Engineer: A histidine on one of the target's helices lies between an aspartate and a nearby lysine, beside a patch of aromatic side chains. The target is an Activator of Hsp90 ATPase homologue 1/2-like C-terminal domain-containing protein from Bacillales, and the binder is an 88-residue minibinder.

Target sequence: MLAVVQQVGNETIVKFERKLKHSVEKVWSYLTDNDKLPQWFPELRVEDLRQGGKITFDLGDGTYEDIEILDYKEFAVLEYTWGEDRVRFELYPDPEGCRLVLIERITNVTDHTPKDIAGWDVCLDVIEALLGGKTIEARKDVWKVKYEQYVQLFSDL

Starting binder: SIEEKTREFLKNLGGSKEEVKRKLLKFFKENRENLSKVLDEFYKYVKENYEKFKEYFSEESLERFKYLFFEQPAPLPDPEVVLKILFP

Modelled complex:
Amino acid sequence: MLAVVQQVGNETIVKFERKLKHSVEKVWSYLTDNDKLPQWFPELRVEDLRQGGKITFDLGDGTYEDIEILDYKEFAVLEYTWGEDRVRFELYPDPEGCRLVLIERITNVTDHTPKDIAGWDVCLDVIEALLGGKTIEARKDVWKVKYEQYVQLFSDL
Amino acid sequence: SIEEKTREFLKNLGGSKEEVKRKLLKFFKENRENLSKVLDEFYKYVKENYEKFKEYFSEESLERFKYLFFEQPAPLPDPEVVLKILFP
């Protein structure tokens, strides 16, 4: 199921939702623990886990970009900068596990936007697989299918 | 089209590594409003013509660029960030 996209004022809001059969605490550890986060997003590392804190994006060969943590509530909210955009995770307890919500607030939609959104969609698939003790094979091929779907979705706006 | 403009630029691109770096940065900055399409065509053309570009870009740097741009979430990189990825 694709993300829901809506335009709110001058921004475009992209919202993913996943019902996960794992505790809030376990899901949270995949967002924040440097032993788990790189398993689904190898370039990210939490350096200072707090509001106003820092995540780094490893570009390779000792080159990094700094990412600011904009909002933080342990086991509930992690929001950080994503260039001119914002990426926000919200976790909600559920009788059978956890409801994960991922929101990207996009300042300006470009031809790059569907690539980024497809990437986040794949990341959520990988997190879910890892929580279940599995991996995603042919991650690149999965991304390509989602990319084509998001290109269509954004063209229909 | 920006794709044709990008291919023509790349066809004529040459010189020292420092000259190529400077010319690429300038081209990316001049075409910032279409940077996503420029980067798509850049990767496709360089891959198709790698013998010409192997003295400037390692296969590892190009694969890292591809991975970051196509297979991982990333904000639209600005021209300076693109150059850091290509010339580490």
């Amino acid at each position: 199921m694709l993300a829901v996209v809506q335009q709110v004022g001058n921004e475009t809001i992209v919202k993913f939702e996943r019902k996960l059969k794992h505790s809030v605490e376990k899901v949270w550890s995949y967002l924040t623990d440097n032993d788990k986060l790189p398993q689904w997003f190898p370039e990210l590392r939490v350096e200072d886990l707090r509001q106003g804190g820092k995540i780094t994006f490893d570009l390779g060969d000792g080159t990094y970009e700094d990412i600011e943590i904009l909002d933080y509530k342990e086991f509930a909210v992690l929001e950080y900068t994503w260039g001119e955009d914002r990426v926000r995770f919200e976790l909600y307890p559920d009788p059978e596990g956890c409801r994960l919500v991922l929101i990207e607030r996009i300042t300006n939609v470009t031809d790059h936007t569907p690539k980024d959104i497809a990437g986040w969609d794949v990341c959520l698939d990988v997190i879910e697989a890892l929580l279940g003790g599995k991996t995603i094979e042919a991650r690149k091929d999965v991304w390509k299918v989602k990319y084509e779907q998001y290109v269509q979705l954004f063209s229909d706006l | 089209s920006i794709e044709e403009k990008t291919r023509e630029f790349l066809k004529n691109l040459g010189g020292s590594k420092e000259e190529v770096k400077r010319k690429l940065l300038k081209f990316f900055k001049e075409n910032r409003e279409n940077l996503s399409k420029v980067l798509d065509e850049f990767y496709k053309y360089v891959k198709e013509n790698y013998e010409k570009f192997k003295e400037y870009f390692s296969e590892e740097s190009l694969e890292r660029f591809k991975y970051l741009f196509f297979e991982q979430p990333a904000p639209l990189p600005d021209p300076e960030v693109v150059l850091k990825i290509l010339f580490p």

Where do they meet?

Analyst: The binder's third helix faces target Asp111, His112 and Lys115, and its fourth and fifth flank target Phe57 and Leu59. The loop between those two places Pro73 against target Phe41, Gly119, Trp120 and Cys123. All structures and outcomes here are computed, and none is measured. Each design mutates the baseline, the best binder so far.

Engineer: What happens with lysine 66 to histidine, tyrosine 67 to glutamine, leucine 76 to phenylalanine and proline 88 to valine?

Analyst: Predicted binding is weaker. Gln67 loses the tyrosine's contact with target Glu43. Phe76 reaches target Thr110 but gives up a backbone hydrogen bond to His112. Either loss may matter, and the starting binder remains the baseline.

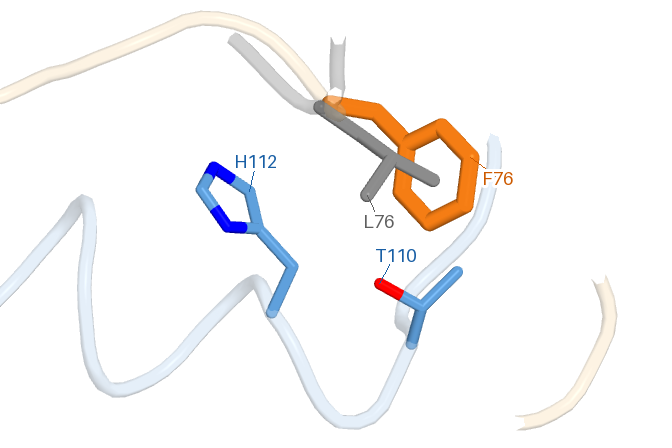
Leucine 76 to phenylalanine near Thr110 and His112, with the old side chain gray, the new one orange and target residues blue. These views use one predicted model apiece and draw its polar contacts as dashes; the text goes by what most predictions agree on, which may be fewer bonds.

Engineer: And tyrosine 67 to arginine, glutamate 71 to glycine and alanine 74 to phenylalanine?

Analyst: The calculation favors this design, which becomes the baseline. Arg67 turns a packing contact with target Glu43 into a salt bridge. Phe74 adds aromatic contact with target Phe57 while keeping backbone hydrogen bonds to His112 and Asp116. Gly71 gives up the glutamate's contact with target Lys140. Both gains plausibly help, though they arrive together.

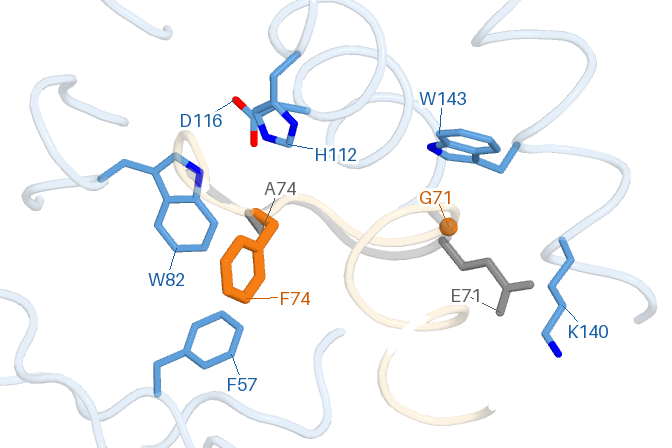
Alanine 74 to phenylalanine and glutamate 71 to glycine, with target Phe57, His112, Asp116 and Lys140.

Engineer: What about serine 36 to aspartate, arginine 64 to lysine and phenylalanine 74 to proline?

Analyst: They are strongly disfavored, and no reliable binding arrangement emerges. Proline lacks a backbone NH, so it might disrupt the hydrogen bonding from position 74 to target His112 and Asp116, besides removing the aromatic ring. That is only an inference.

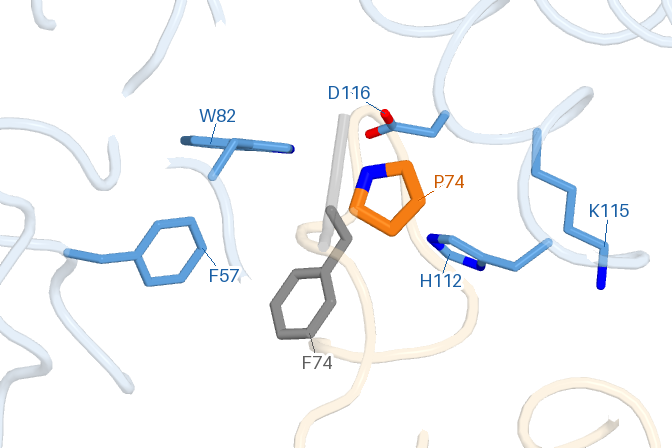
Phenylalanine 74 to proline, with target Phe57, His112 and Asp116.

Engineer: Arginine 64 to phenylalanine, leucine 68 to phenylalanine, phenylalanine 70 to leucine and proline 75 to lysine?

Analyst: That is a much poorer predicted binder. Lys75 gains salt bridges to target Asp85, Glu104 and Asp116, but Phe64 loses the hydrogen bond to target Leu59's backbone. Leu70 leaves target Lys115 and only grazes Trp143. The new charge pairs apparently cannot compensate.

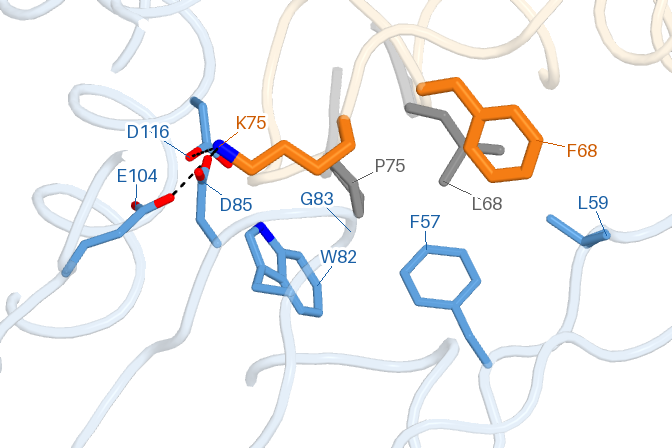
Proline 75 to lysine and leucine 68 to phenylalanine, with target Phe57, Leu59, Asp85, Glu104 and Asp116.

Engineer: How do asparagine 34 to aspartate, aspartate 40 to valine, phenylalanine 74 to arginine and proline 75 to alanine fare?

Analyst: Predicted binding is far weaker. Asp34 puts negative charge near target Asp111, and Val40 cannot keep the salt bridge to target Lys115. Arg74 hardly reaches target Phe57, and the backbone hydrogen bonds at that position disappear.

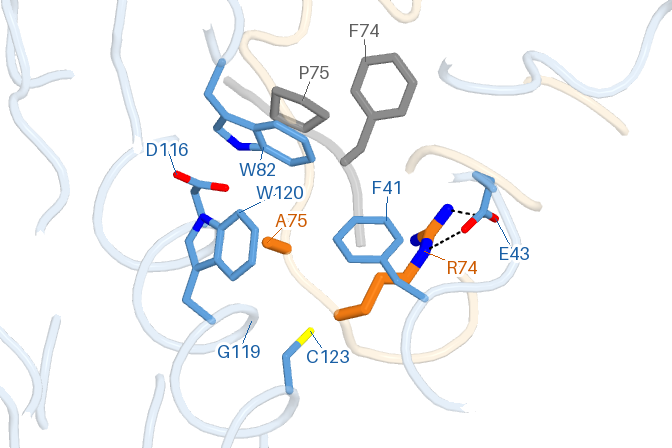
Phenylalanine 74 to arginine and proline 75 to alanine near target Trp82 and Asp116, with the old binder overlaid on the new pose.

Engineer: Suppose we take leucine 68 to arginine, valine 81 to tyrosine and lysine 84 to histidine.

Analyst: The calculation strongly disfavors that. Arg68 pairs with target Glu43 but leaves Phe57, which the binder's Tyr81 now touches. His84 loses the salt bridge to target Glu65. The binder shifts, also breaking Asp40's pairing with target Lys115.

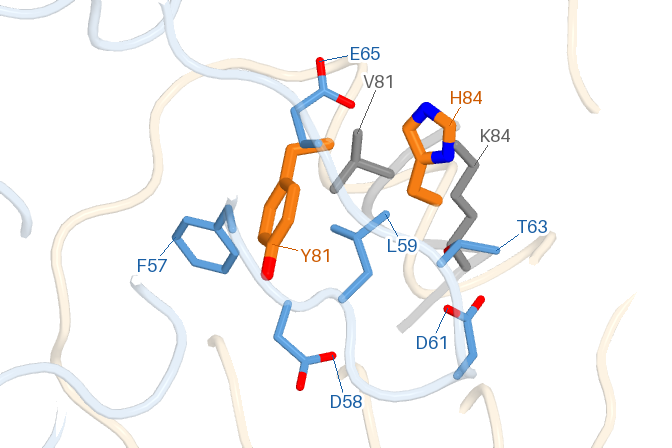
Lysine 84 to histidine and valine 81 to tyrosine, with target Phe57, Leu59 and Glu65.

Engineer: Next, phenylalanine 70 to glutamate, glutamine 72 to threonine, proline 73 to isoleucine and valine 81 to histidine?

Analyst: These are computed to be very unfavorable. The binder moves, and Glu70 and Thr72 hold no lasting contacts. Ile73 leaves the proline's pocket around target Phe41, Trp82 and Trp120 for Arg139, Lys140 and Trp143. Proline's compact, rigid ring may be what seats this loop.

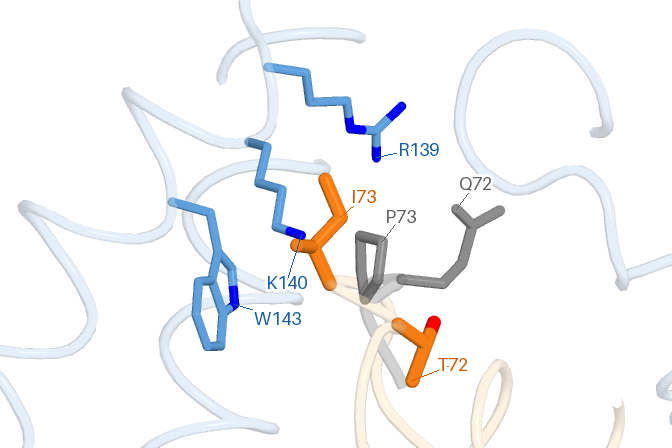
Proline 73 to isoleucine and glutamine 72 to threonine near target Arg139, Lys140 and Trp143, with the old binder overlaid on the new pose.

Engineer: What of aspartate 40 to glutamate, phenylalanine 70 to glutamate, glycine 71 to phenylalanine and proline 75 to glutamate?

Analyst: Predicted binding is much weaker, with no dependable placement. The mutations remove the rings that rest on target Trp143 and Trp82, and Glu75 might bring negative charge close to target Asp116.

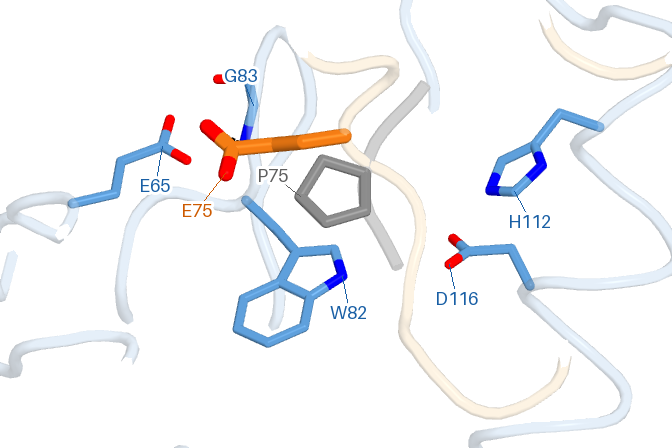
Proline 75 to glutamate, with target Trp82, Gly83 and Asp116.

Engineer: Aspartate 40 to histidine, proline 73 to threonine, phenylalanine 74 to isoleucine and lysine 84 to arginine?

Analyst: This is a far poorer predicted binder. Arg84 keeps the salt bridge to target Glu65, but His40 loses the one to Lys115. Thr73 leaves the aromatic pocket for target Arg139. Ile74 still touches target Phe57, yet lacks the backbone hydrogen bonds, suggesting an unseated loop.

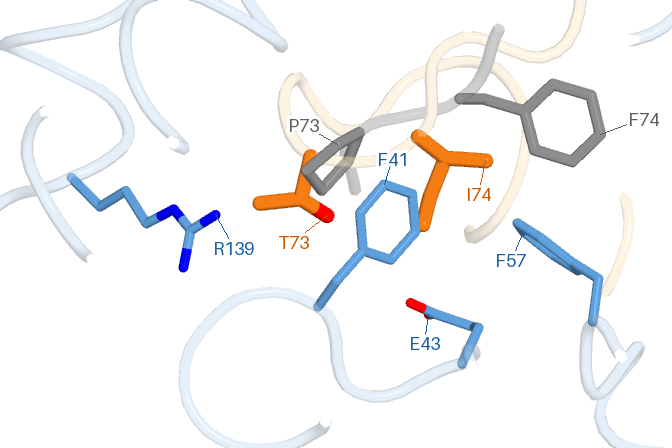
Proline 73 to threonine and phenylalanine 74 to isoleucine near target Phe41, Phe57 and Arg139, with the old binder overlaid on the new pose.

Engineer: And arginine 67 to lysine, phenylalanine 70 to histidine, leucine 76 to asparagine and isoleucine 85 to glutamine?

Analyst: They are strongly disfavored, and the complex is too uncertain to interpret. In the baseline, Phe70, Leu76 and Ile85 rest against target Trp143, His112 and Leu59 respectively. Making all three more polar may weaken that packing.

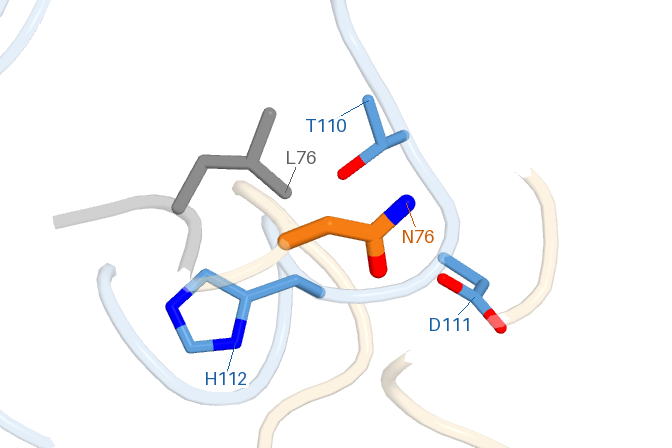
Leucine 76 to asparagine near target Thr110 and His112, with the variant overlaid on the baseline pose.

Engineer: How about phenylalanine 69 to leucine, phenylalanine 74 to lysine and proline 75 to alanine?

Analyst: The calculation disfavors them. Lys74 keeps the contact with target Phe57 and the backbone hydrogen bonds, even adding a salt bridge to Glu65. However, Ala75 loses target Gly83 and its backbone bond to His112, and neighboring binder residues lose packing. Leu69 remains peripheral.

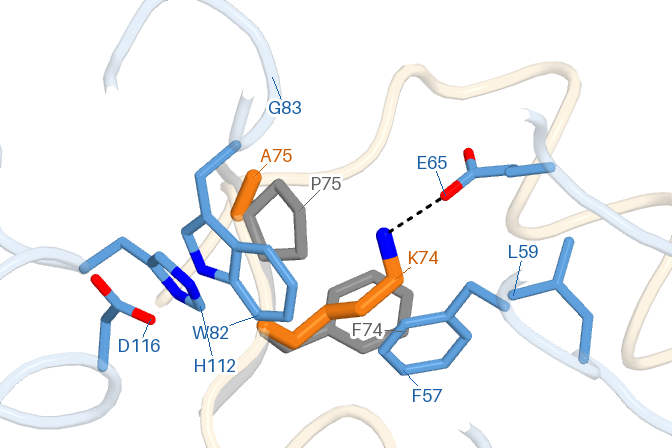
Phenylalanine 74 to lysine and proline 75 to alanine, with target Phe57, Glu65, Trp82 and Gly83.

Engineer: Glycine 71 to tyrosine, phenylalanine 74 to alanine and lysine 84 to asparagine?

Analyst: Predicted binding is weaker. Tyr71 gains contact with target Lys140 and Trp143, but Ala74 is too short to reach Phe57, although its backbone bonds survive. Asn84 loses target Leu59 and the Glu65 salt bridge. The losses seem to outweigh the gain.

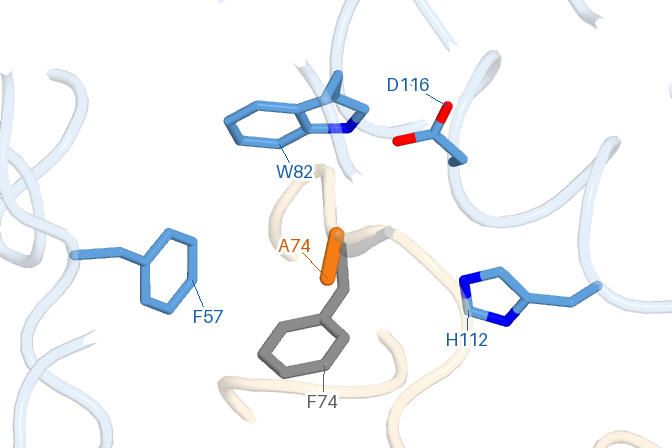
Phenylalanine 74 to alanine, with target Phe57, His112 and Asp116.

Engineer: What follows from phenylalanine 70 to methionine, proline 73 to leucine, phenylalanine 74 to arginine and lysine 84 to glutamine?

Analyst: They are computed to be highly unfavorable. The binder shifts, Met70 loses the ring's contacts, and Leu73 sits outside the pocket against target Arg139. Arg74 pairs with target Glu43 at the expense of Phe57 and the backbone bonds. Hydrophobicity alone seems insufficient at 70 and 73.

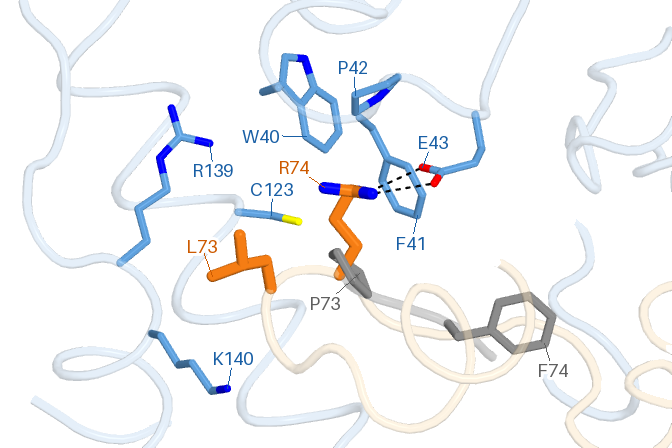
Proline 73 to leucine and phenylalanine 74 to arginine near target Phe41, Glu43 and Arg139, with the old binder overlaid on the new pose.

Engineer: Leucine 68 to isoleucine, phenylalanine 70 to lysine, isoleucine 85 to valine and proline 88 to leucine?

Analyst: That is a much poorer predicted binder, without a credible docked structure. Lys70 would replace a ring beside target Lys115 with a like charge, a possible cause, though the other mutations also alter packing residues.

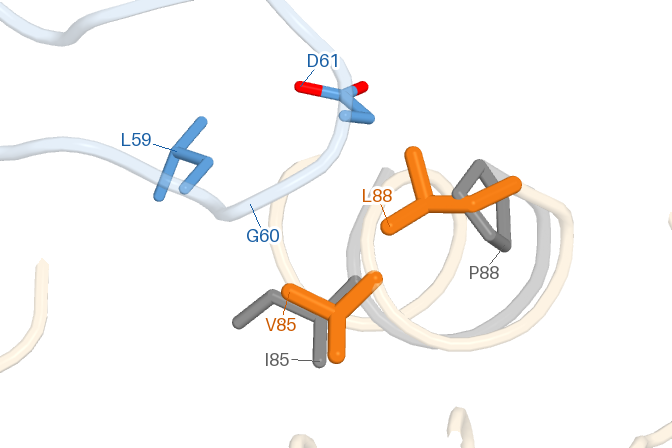
Proline 88 to leucine and isoleucine 85 to valine near target Leu59 and Asp61, with the variant overlaid on the baseline pose.

Engineer: What about lysine 37 to histidine, leucine 68 to lysine and proline 77 to threonine?

Analyst: The calculation disfavors this design. His37 adds a hydrogen bond to target Asp111, Lys68 pairs with Glu43 while still touching Phe57, and Thr77 stays against His112. Those contacts don't explain the result, though the binder's Glu63 and Gln72 lose their bonds to target Lys140 and Arg139.

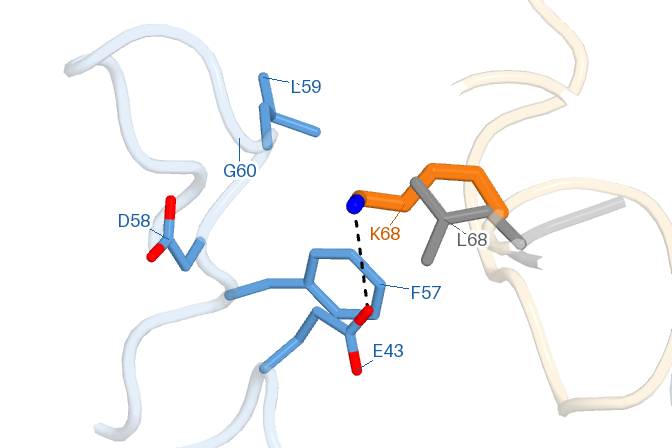
Leucine 68 to lysine, with target Glu43, Phe57 and Leu59.

Engineer: And serine 36 to aspartate, phenylalanine 70 to tyrosine, proline 77 to glutamine and valine 81 to isoleucine?

Analyst: Predicted binding is stronger, so this becomes the baseline. Asp36 turns a hydrogen bond with target Lys115 into a salt bridge, and both Asp36 and Gln77 hydrogen-bond to target His112. Tyr70 preserves the ring's contacts with target Lys115 and Trp143, while Ile81 settles against Glu65. No mutation can take sole credit, but Asp36 is evidently tolerated, casting suspicion on its earlier companions, Lys64 and Pro74.

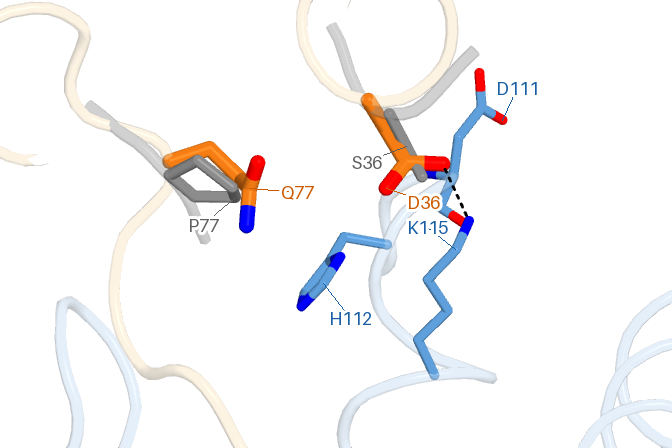
Serine 36 to aspartate and proline 77 to glutamine, with target Asp111, His112 and Lys115.

Engineer: Which design is best overall?

Analyst: That last one, a far better predicted binder than the start, with a confidently modelled interface. It carries Arg67, Gly71 and Phe74 forward and adds Asp36, Tyr70, Gln77 and Ile81.

Final binder: SIEEKTREFLKNLGGSKEEVKRKLLKFFKENRENLDKVLDEFYKYVKENYEKFKEYFSEESLERFKRLFYGQPFPLQDPEIVLKILFP

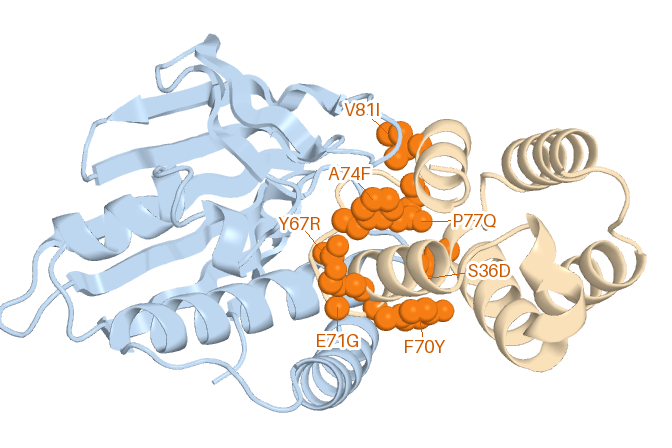
The final complex, with the target pale blue, the binder pale orange and side chains that differ from the start as orange spheres.

Engineer: What does this target want from a binder?

Analyst: The predictions favor a seated loop, with Pro73 in the pocket lined by target Phe41, Trp82 and Trp120, Phe74 against Phe57 with its backbone bonded to Asp116, and Pro75 against Trp82. Binder position 70 suits phenylalanine or tyrosine, resting on target Lys115 and Trp143.

Around that core, they favor complementary polar groups: aspartates at 36 and 40 for target Lys115, arginines at 64 and 67 for Glu43, lysine at 37 for Asp111, and glutamine at 77 for His112.

They argue against replacing either loop proline, removing the large ring at 70 or 74, or trading core packing for extra salt bridges. Because the mutations come in groups, each preference remains an inference.